The target is the plasmid maintenance system killer protein.

Target sequence: MEKLAKRKLTMLHLAKNIDYLRTPPGNCLEALSGNRLAQYSIRVNKQYRICFRWIKGNAFDVEIVDYHR

Starting nanobody, numbered sequentially along the chain: DVQLVESGGGLVQPGGSLRLSCAASGFTFGFSAMGWFRQAPGKEREFIGAIDEDDGGLYYADSEQGRFTISRDNSKNTLYLQMNSLRPEDTAVYYCAKLVITIDRRLRVTFYNYWGQGTLVTVSS

Predicted structure:
Amino acid sequence: MEKLAKRKLTMLHLAKNIDYLRTPPGNCLEALSGNRLAQYSIRVNKQYRICFRWIKGNAFDVEIVDYHR
Amino acid sequence: DVQLVESGGGLVQPGGSLRLSCAASGFTFGFSAMGWFRQAPGKEREFIGAIDEDDGGLYYADSEQGRFTISRDNSKNTLYLQMNSLRPEDTAVYYCAKLVITIDRRLRVTFYNYWGQGTLVTVSS
Repeated sequence: MEKLAKRKLTMLHLAKNIDYLRTPPGNCLEALSGNRLAQYSIRVNKQYRICFRWIKGNAFDVEIVDYHR
Repeated sequence: DVQLVESGGGLVQPGGSLRLSCAASGFTFGFSAMGWFRQAPGKEREFIGAIDEDDGGLYYADSEQGRFTISRDNSKNTLYLQMNSLRPEDTAVYYCAKLVITIDRRLRVTFYNYWGQGTLVTVSS
């Protein structure tokens, strides 16, 4: 998990715009709702996602979140 | 202390080549993500490319496709940027960076970069 998560975080840190995160499709980029309205997520594995806000070409409020799905 | 010292900048004619070096100290070099950025006068700092902690992770900005190559020599603690087919619009101060990703025990993530002082590259006739 730690190595794959860091690879995804490097992609997030370096992305020029949100659309770069749609590739590869396994990222499963998703706009969130509810208590995470105005946030996005990308998939790390079947258990974890990275949640973040996207402001002026940069990721903010980045955290790894446990998703049992 | 993390220290990054860029060198190799200078004046070069259009179409020319330069190899920039970044001498690094104060951290375990071979297991650190590192990158190159540049800043032209009046513009924001622009990402050029990066090499991941894993030897297999190379990232390049689309704007420099095929002209720039990042490499590193772990025995010399040195990161390189080979620049070919230089154009006047490549004129900028070039910065080496150590890219830090921290994950705390609550799984919150922080991004932080350590920066060198920069080396000036001027592409002009």

All structures and binding outcomes here are computed predictions, and none comes from an assay.

## Variant 1

Problem: What does N113D, an acid replacing an amide in the binder's CDR3, do?

Solution: Predicted affinity is higher, making this the running best. Asp113 keeps the hydrogen bond to target His13 and now also rests against it, while binder Phe111 loses target Leu12. A carboxylate may be a better partner for histidine.

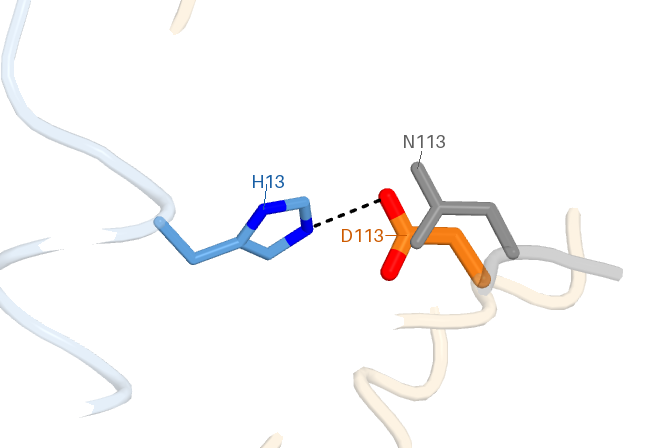
N113D beside target His13, with the old side chain gray, the new one orange and target residues blue. In every panel, a dashed line is a polar contact in that particular model; a bond that most other predictions lack is treated as absent in the text.

## Variant 2

Problem: How does V109Y, adding a ring to CDR3, fare?

Solution: It is expected to hurt greatly. Val109 touched target Leu9, Val62 and Ile64 and hydrogen-bonded backbone to backbone with Val62. The variant cannot be placed reliably, perhaps because tyrosine is too bulky for this strand pairing.

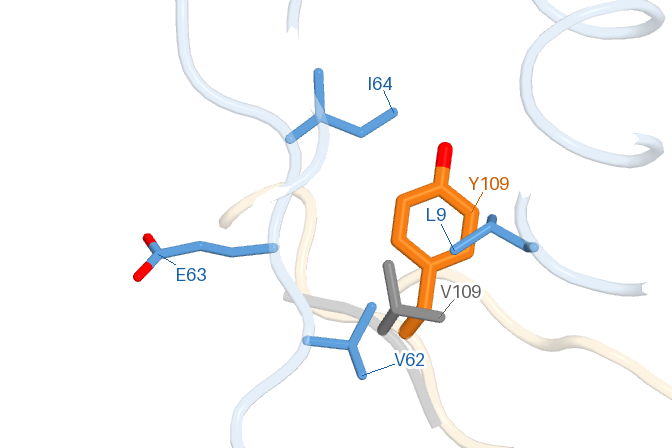
V109Y with target Leu9, Val62, Glu63 and Ile64.

## Variant 3

Problem: What follows from L99G/L107Y, replacing two CDR3 leucines?

Solution: The predicted effect is strongly negative, with no dependable binding geometry. Leu99 lay against target Leu14, and Leu107 against target Ile64. Glycine removes a hydrophobic side chain and tyrosine adds bulk, so either could be responsible.

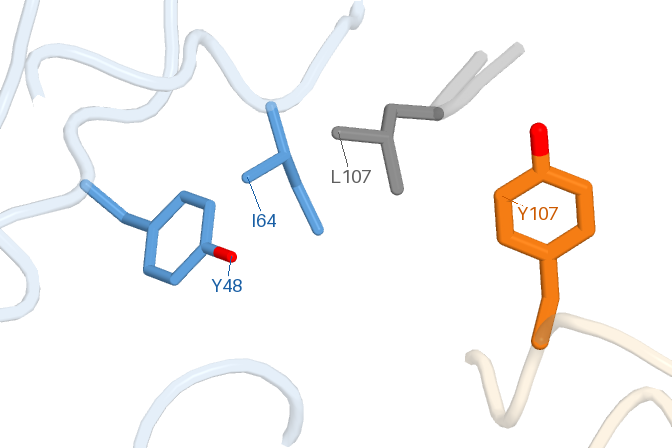
L107Y overlaid on the earlier pose, near target Tyr48 and Ile64.

## Variant 4

Problem: Do the CDR3 tryptophans of L107W/V109W help or hurt?

Solution: Predicted affinity is much lower. The original residues paired their backbones with target Ile64 and Val62. The variant's placement is uncertain, but such large rings may obstruct that pairing.

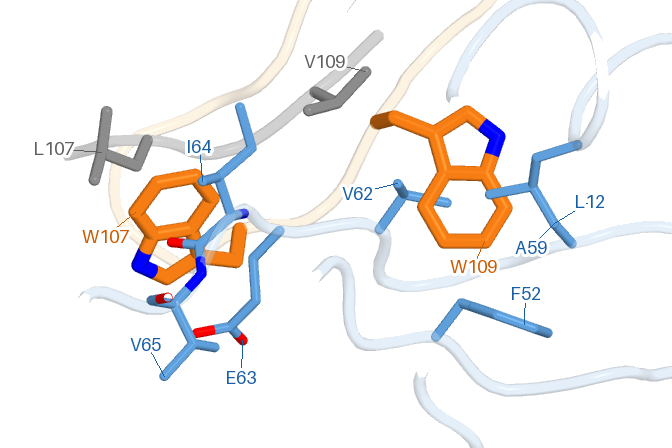
L107W/V109W overlaid on the earlier pose, with target residues including Val62 and Ile64.

## Variant 5

Problem: What about L58F/I101F, putting phenylalanines in CDR2 and CDR3?

Solution: The pair is expected to help and joins the running best. Phe58 grazes target Arg7, where leucine had no steady contact. Phe101 keeps target Leu9 and trades Thr10 for Lys6. Binder Phe31 gains target Lys6, and binder Tyr59 gains target Thr10 and Leu14. Broader coverage of the helix may explain the gain, though neither change earns separate credit.

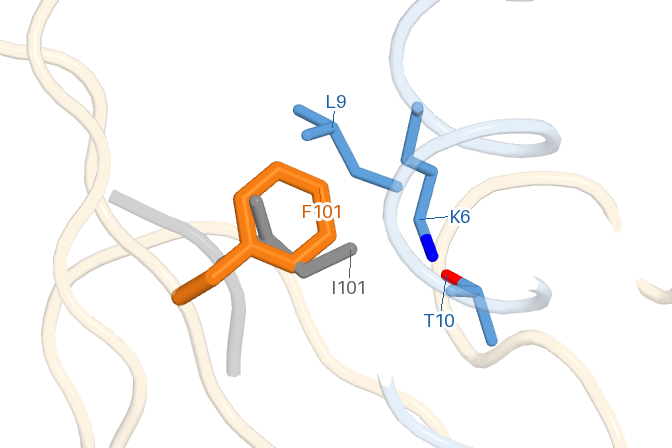
I101F with target Lys6, Leu9 and Thr10.

## Variant 6

Problem: What does a positive charge in CDR1, S32K, do?

Solution: Predicted affinity is far lower, although neither residue steadily touches the target. Binder Glu53 gains a salt bridge to target Lys6, and binder Gly56 a backbone hydrogen bond to target Arg7. However, binder Phe31 loses target Lys6, and binder Tyr59 loses target Met11 and Leu14, suggesting a costly rearrangement.

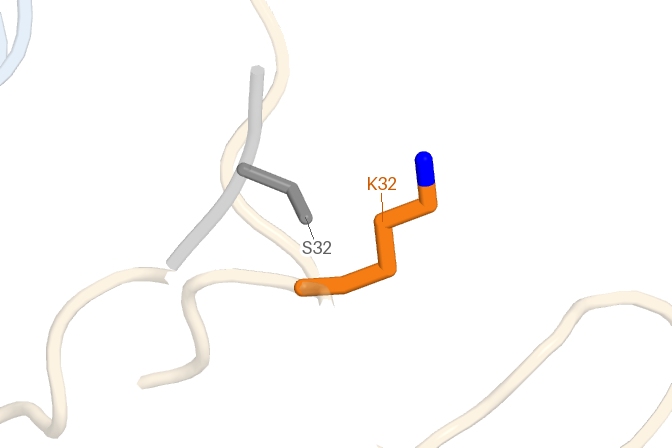
S32K, with the old binder overlaid on the new pose and no target residue nearby.

## Variant 7

Problem: How does A33S, adding a hydroxyl in CDR1, compare?

Solution: The predicted effect is about neutral, and Ala33 stays. Both small residues only brush target Thr10. Binder Tyr59 loses target Met11 and binder Leu99 loses target His13, apparently at little cost.

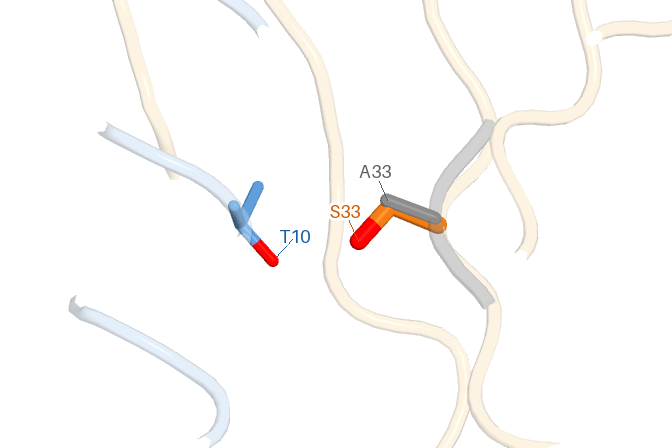
A33S beside target Thr10.

## Variant 8

Problem: What happens when F31E swaps a CDR1 ring for an acid?

Solution: It is expected to hurt. Phe31 leaned on target Glu2 and Lys6, whereas Glu31 finds no lasting partner. Binder Leu99 also loses target His13. A new salt bridge from binder Glu53 to target Lys6 seemingly cannot replace the lost packing.

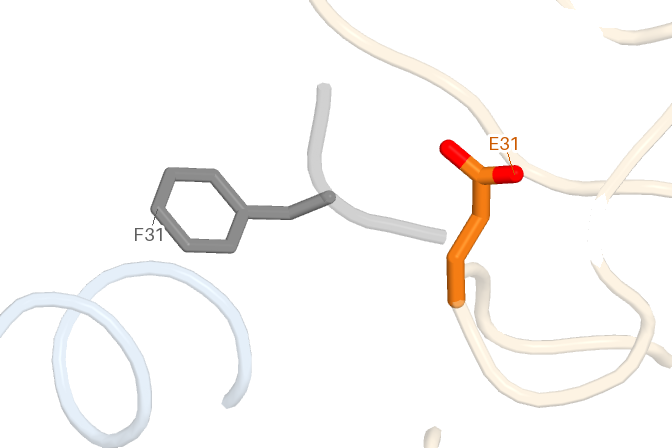
F31E, with the old binder overlaid on the new pose and no target residue in range.

## Variant 9

Problem: How do the three CDR3 isoleucines of L99I/V100I/F101I fare?

Solution: The predicted effect is positive, and all three enter the running best. Ile99 keeps target His13 and Leu14, while position 100 still makes no steady contact. The restored Ile101 touches target Leu9 and Thr10 instead of Lys6 and Leu9. Beta-branched residues may steady the loop, but the contacts do not explain the gain.

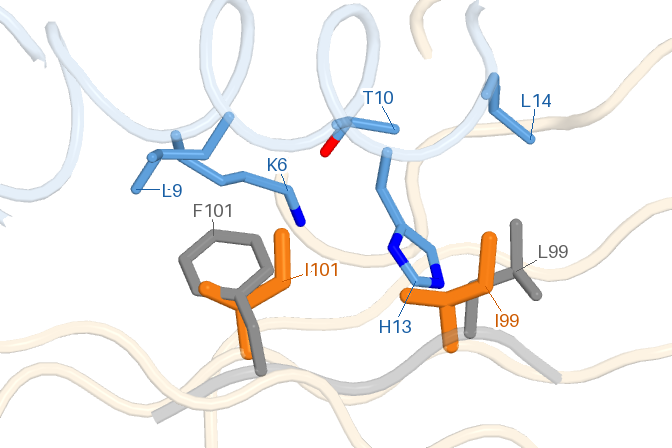
L99I/F101I with target Lys6, Leu9, Thr10, His13 and Leu14.

## Variant 10

Problem: What comes of G57E/F111K, adding charges to CDR2 and CDR3?

Solution: Predicted affinity is much lower, and no trustworthy pose emerges. Gly57 skimmed target Arg7, while Phe111 covered target Leu9, His13 and Val62. Lysine probably suits that largely nonpolar patch poorly, though Glu57 may contribute.

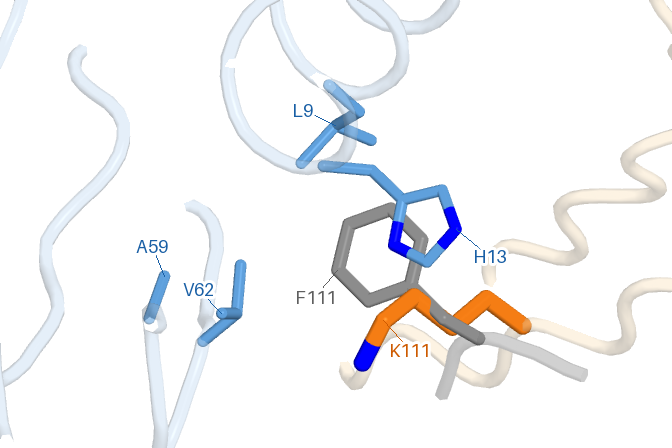
F111K with target Leu9, His13, Ala59 and Val62.

## Variant 11

Problem: What does F58Y, adding a hydroxyl in CDR2, do?

Solution: Predicted affinity is essentially unchanged, so Phe58 remains. It has no steady contact in the running best, and Tyr58 only just reaches target Arg7, presumably leaving the hydroxyl little to do.

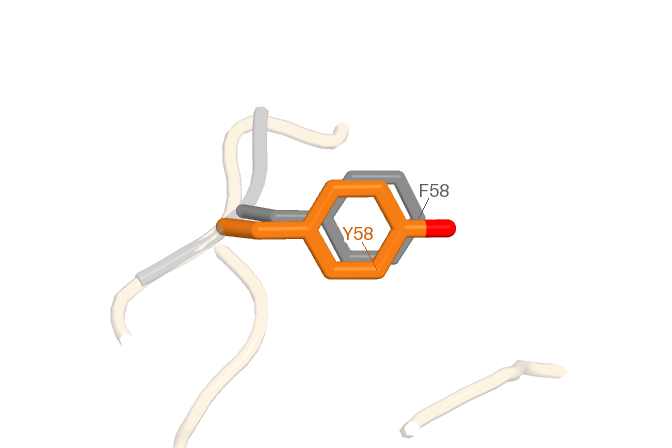
F58Y, with no target residue close enough to draw.

## Variant 12

Problem: How does F58Q/I101Q, placing glutamines in CDR2 and CDR3, compare?

Solution: It is expected to hurt badly, and the complex cannot be modelled with confidence. Ile101 sat against target Leu9 and Thr10 while Phe58 lacked a steady partner, so polarity at 101 is the likelier cause.

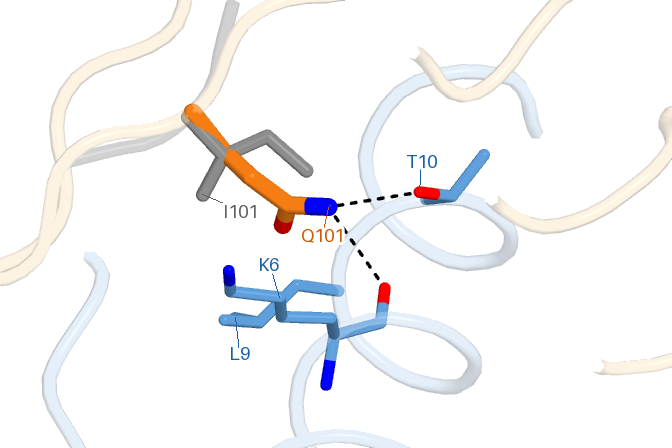
I101Q with target Lys6, Leu9 and Thr10.

## Variant 13

Problem: What about G57Y/V109L, enlarging residues in CDR2 and CDR3?

Solution: The predicted effect is strongly negative. Tyr57 presses more fully on target Arg7, and binder Phe37 gains target Leu14. Leu109 keeps its strand contacts but loses target Leu9, as do binder Ile101 and Ile103; Ile101 also loses target Thr10. Added bulk at either site may pry this hydrophobic cluster apart.

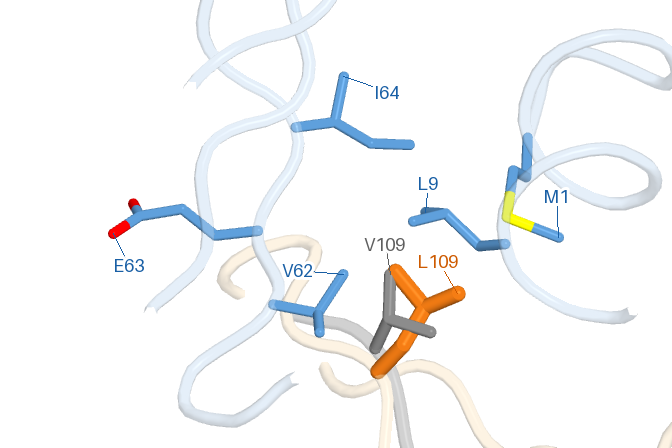
V109L with target residues including Leu9, Val62 and Ile64.

## Variant 14

Problem: Does L107M/F111H in CDR3 help or hurt?

Solution: Predicted affinity is far lower. Met107 preserves leucine's backbone bond and packing with target Ile64. His111 keeps target His13 but loses Leu9 and Val62, which plausibly outweighs a new hydrogen bond from binder Tyr59 to the backbone of target Arg7.

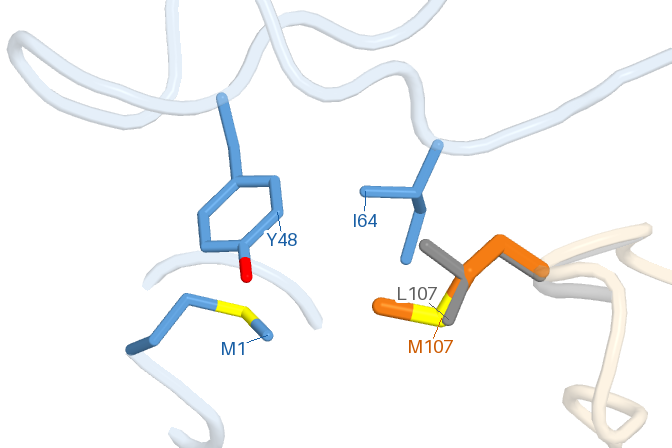
L107M with target Met1, Tyr48 and Ile64.

## Variant 15

Problem: What does I101T/D113E, bringing a hydroxyl and a longer acid to CDR3, do?

Solution: It is expected to hurt greatly. Thr101 touches target Lys6 and Leu9 and now hydrogen-bonds to Thr10. Glu113 keeps the bond to target His13 but not the packing. Binder Phe31 and Phe37 gain helix contacts, while binder Tyr59 loses target Thr10. Probably more important, binder Leu107 and Val109 lose their backbone bonds to the target strand.

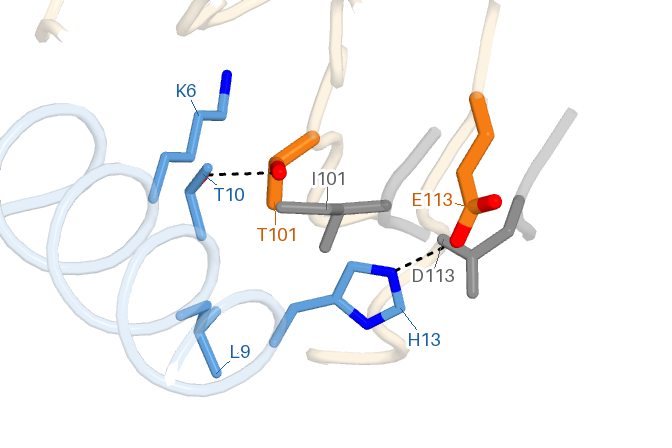
I101T/D113E with target Lys6, Leu9, Thr10 and His13.

## Variant 16

Problem: How does S32G/D54N, trimming a CDR1 side chain and removing a CDR2 charge, fare?

Solution: The predicted effect is roughly neutral, and the running best stands. Gly32 loses serine's faint touch on target Lys6, and Asn54 merely brushes that lysine where aspartate formed a salt bridge. Binder Val109 loses target Ile64, and binder Phe111 loses target Leu9. The bridge may be dispensable because binder Asp52 also pairs with target Lys6.

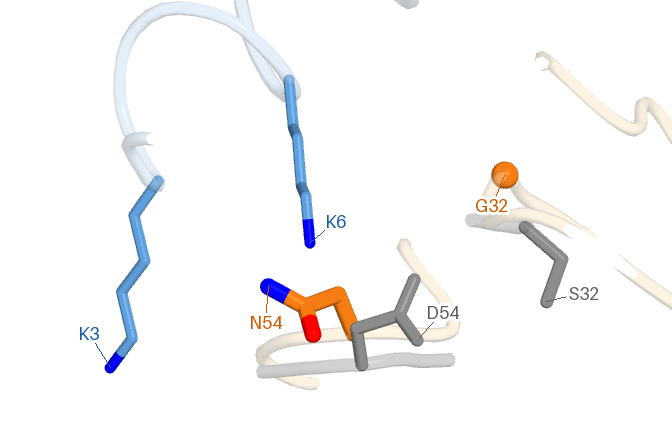
S32G/D54N with target Lys3 and Lys6.

## The resulting design

Variant 9 is best overall. It carries L58F/L99I/V100I/N113D, and its predicted affinity is far higher than the starting design's.

Final sequence: DVQLVESGGGLVQPGGSLRLSCAASGFTFGFSAMGWFRQAPGKEREFIGAIDEDDGGFYYADSEQGRFTISRDNSKNTLYLQMNSLRPEDTAVYYCAKIIITIDRRLRVTFYDYWGQGTLVTVSS

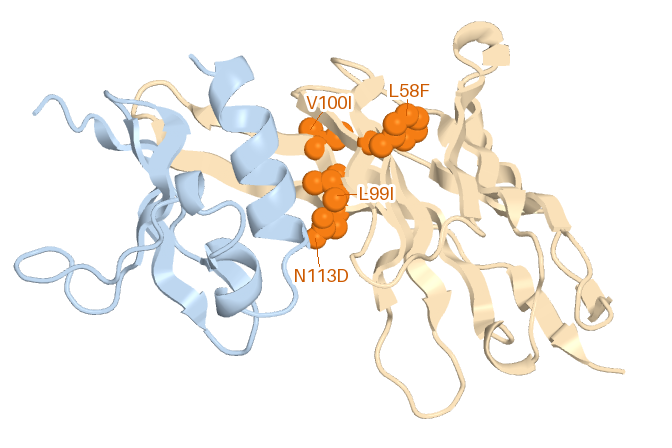
The final complex, with the target pale blue, the binder pale orange and side chains that differ from the start as orange spheres.

## What this target wants

The predictions favor a CDR3 whose Leu107 and Val109 pair backbones with target Ile64 and Val62, while hydrophobic binder residues Ile101, Ile103, Val109 and Phe111 surround target Leu9. Along the helix, they favor binder Asp113 at target His13, binder Phe31 against target Glu2 and Lys6, and binder Phe47, Tyr59 and Ile99 over target Leu14.

They argue against lysine at binder position 32, glutamate at 31 and tyrosine at 109. Combined changes also suggest avoiding other residues larger than valine at 109, aromatics at 107, and polar residues at 101 or 111. New polar contacts are not expected to repay lost hydrophobic packing or strand pairing.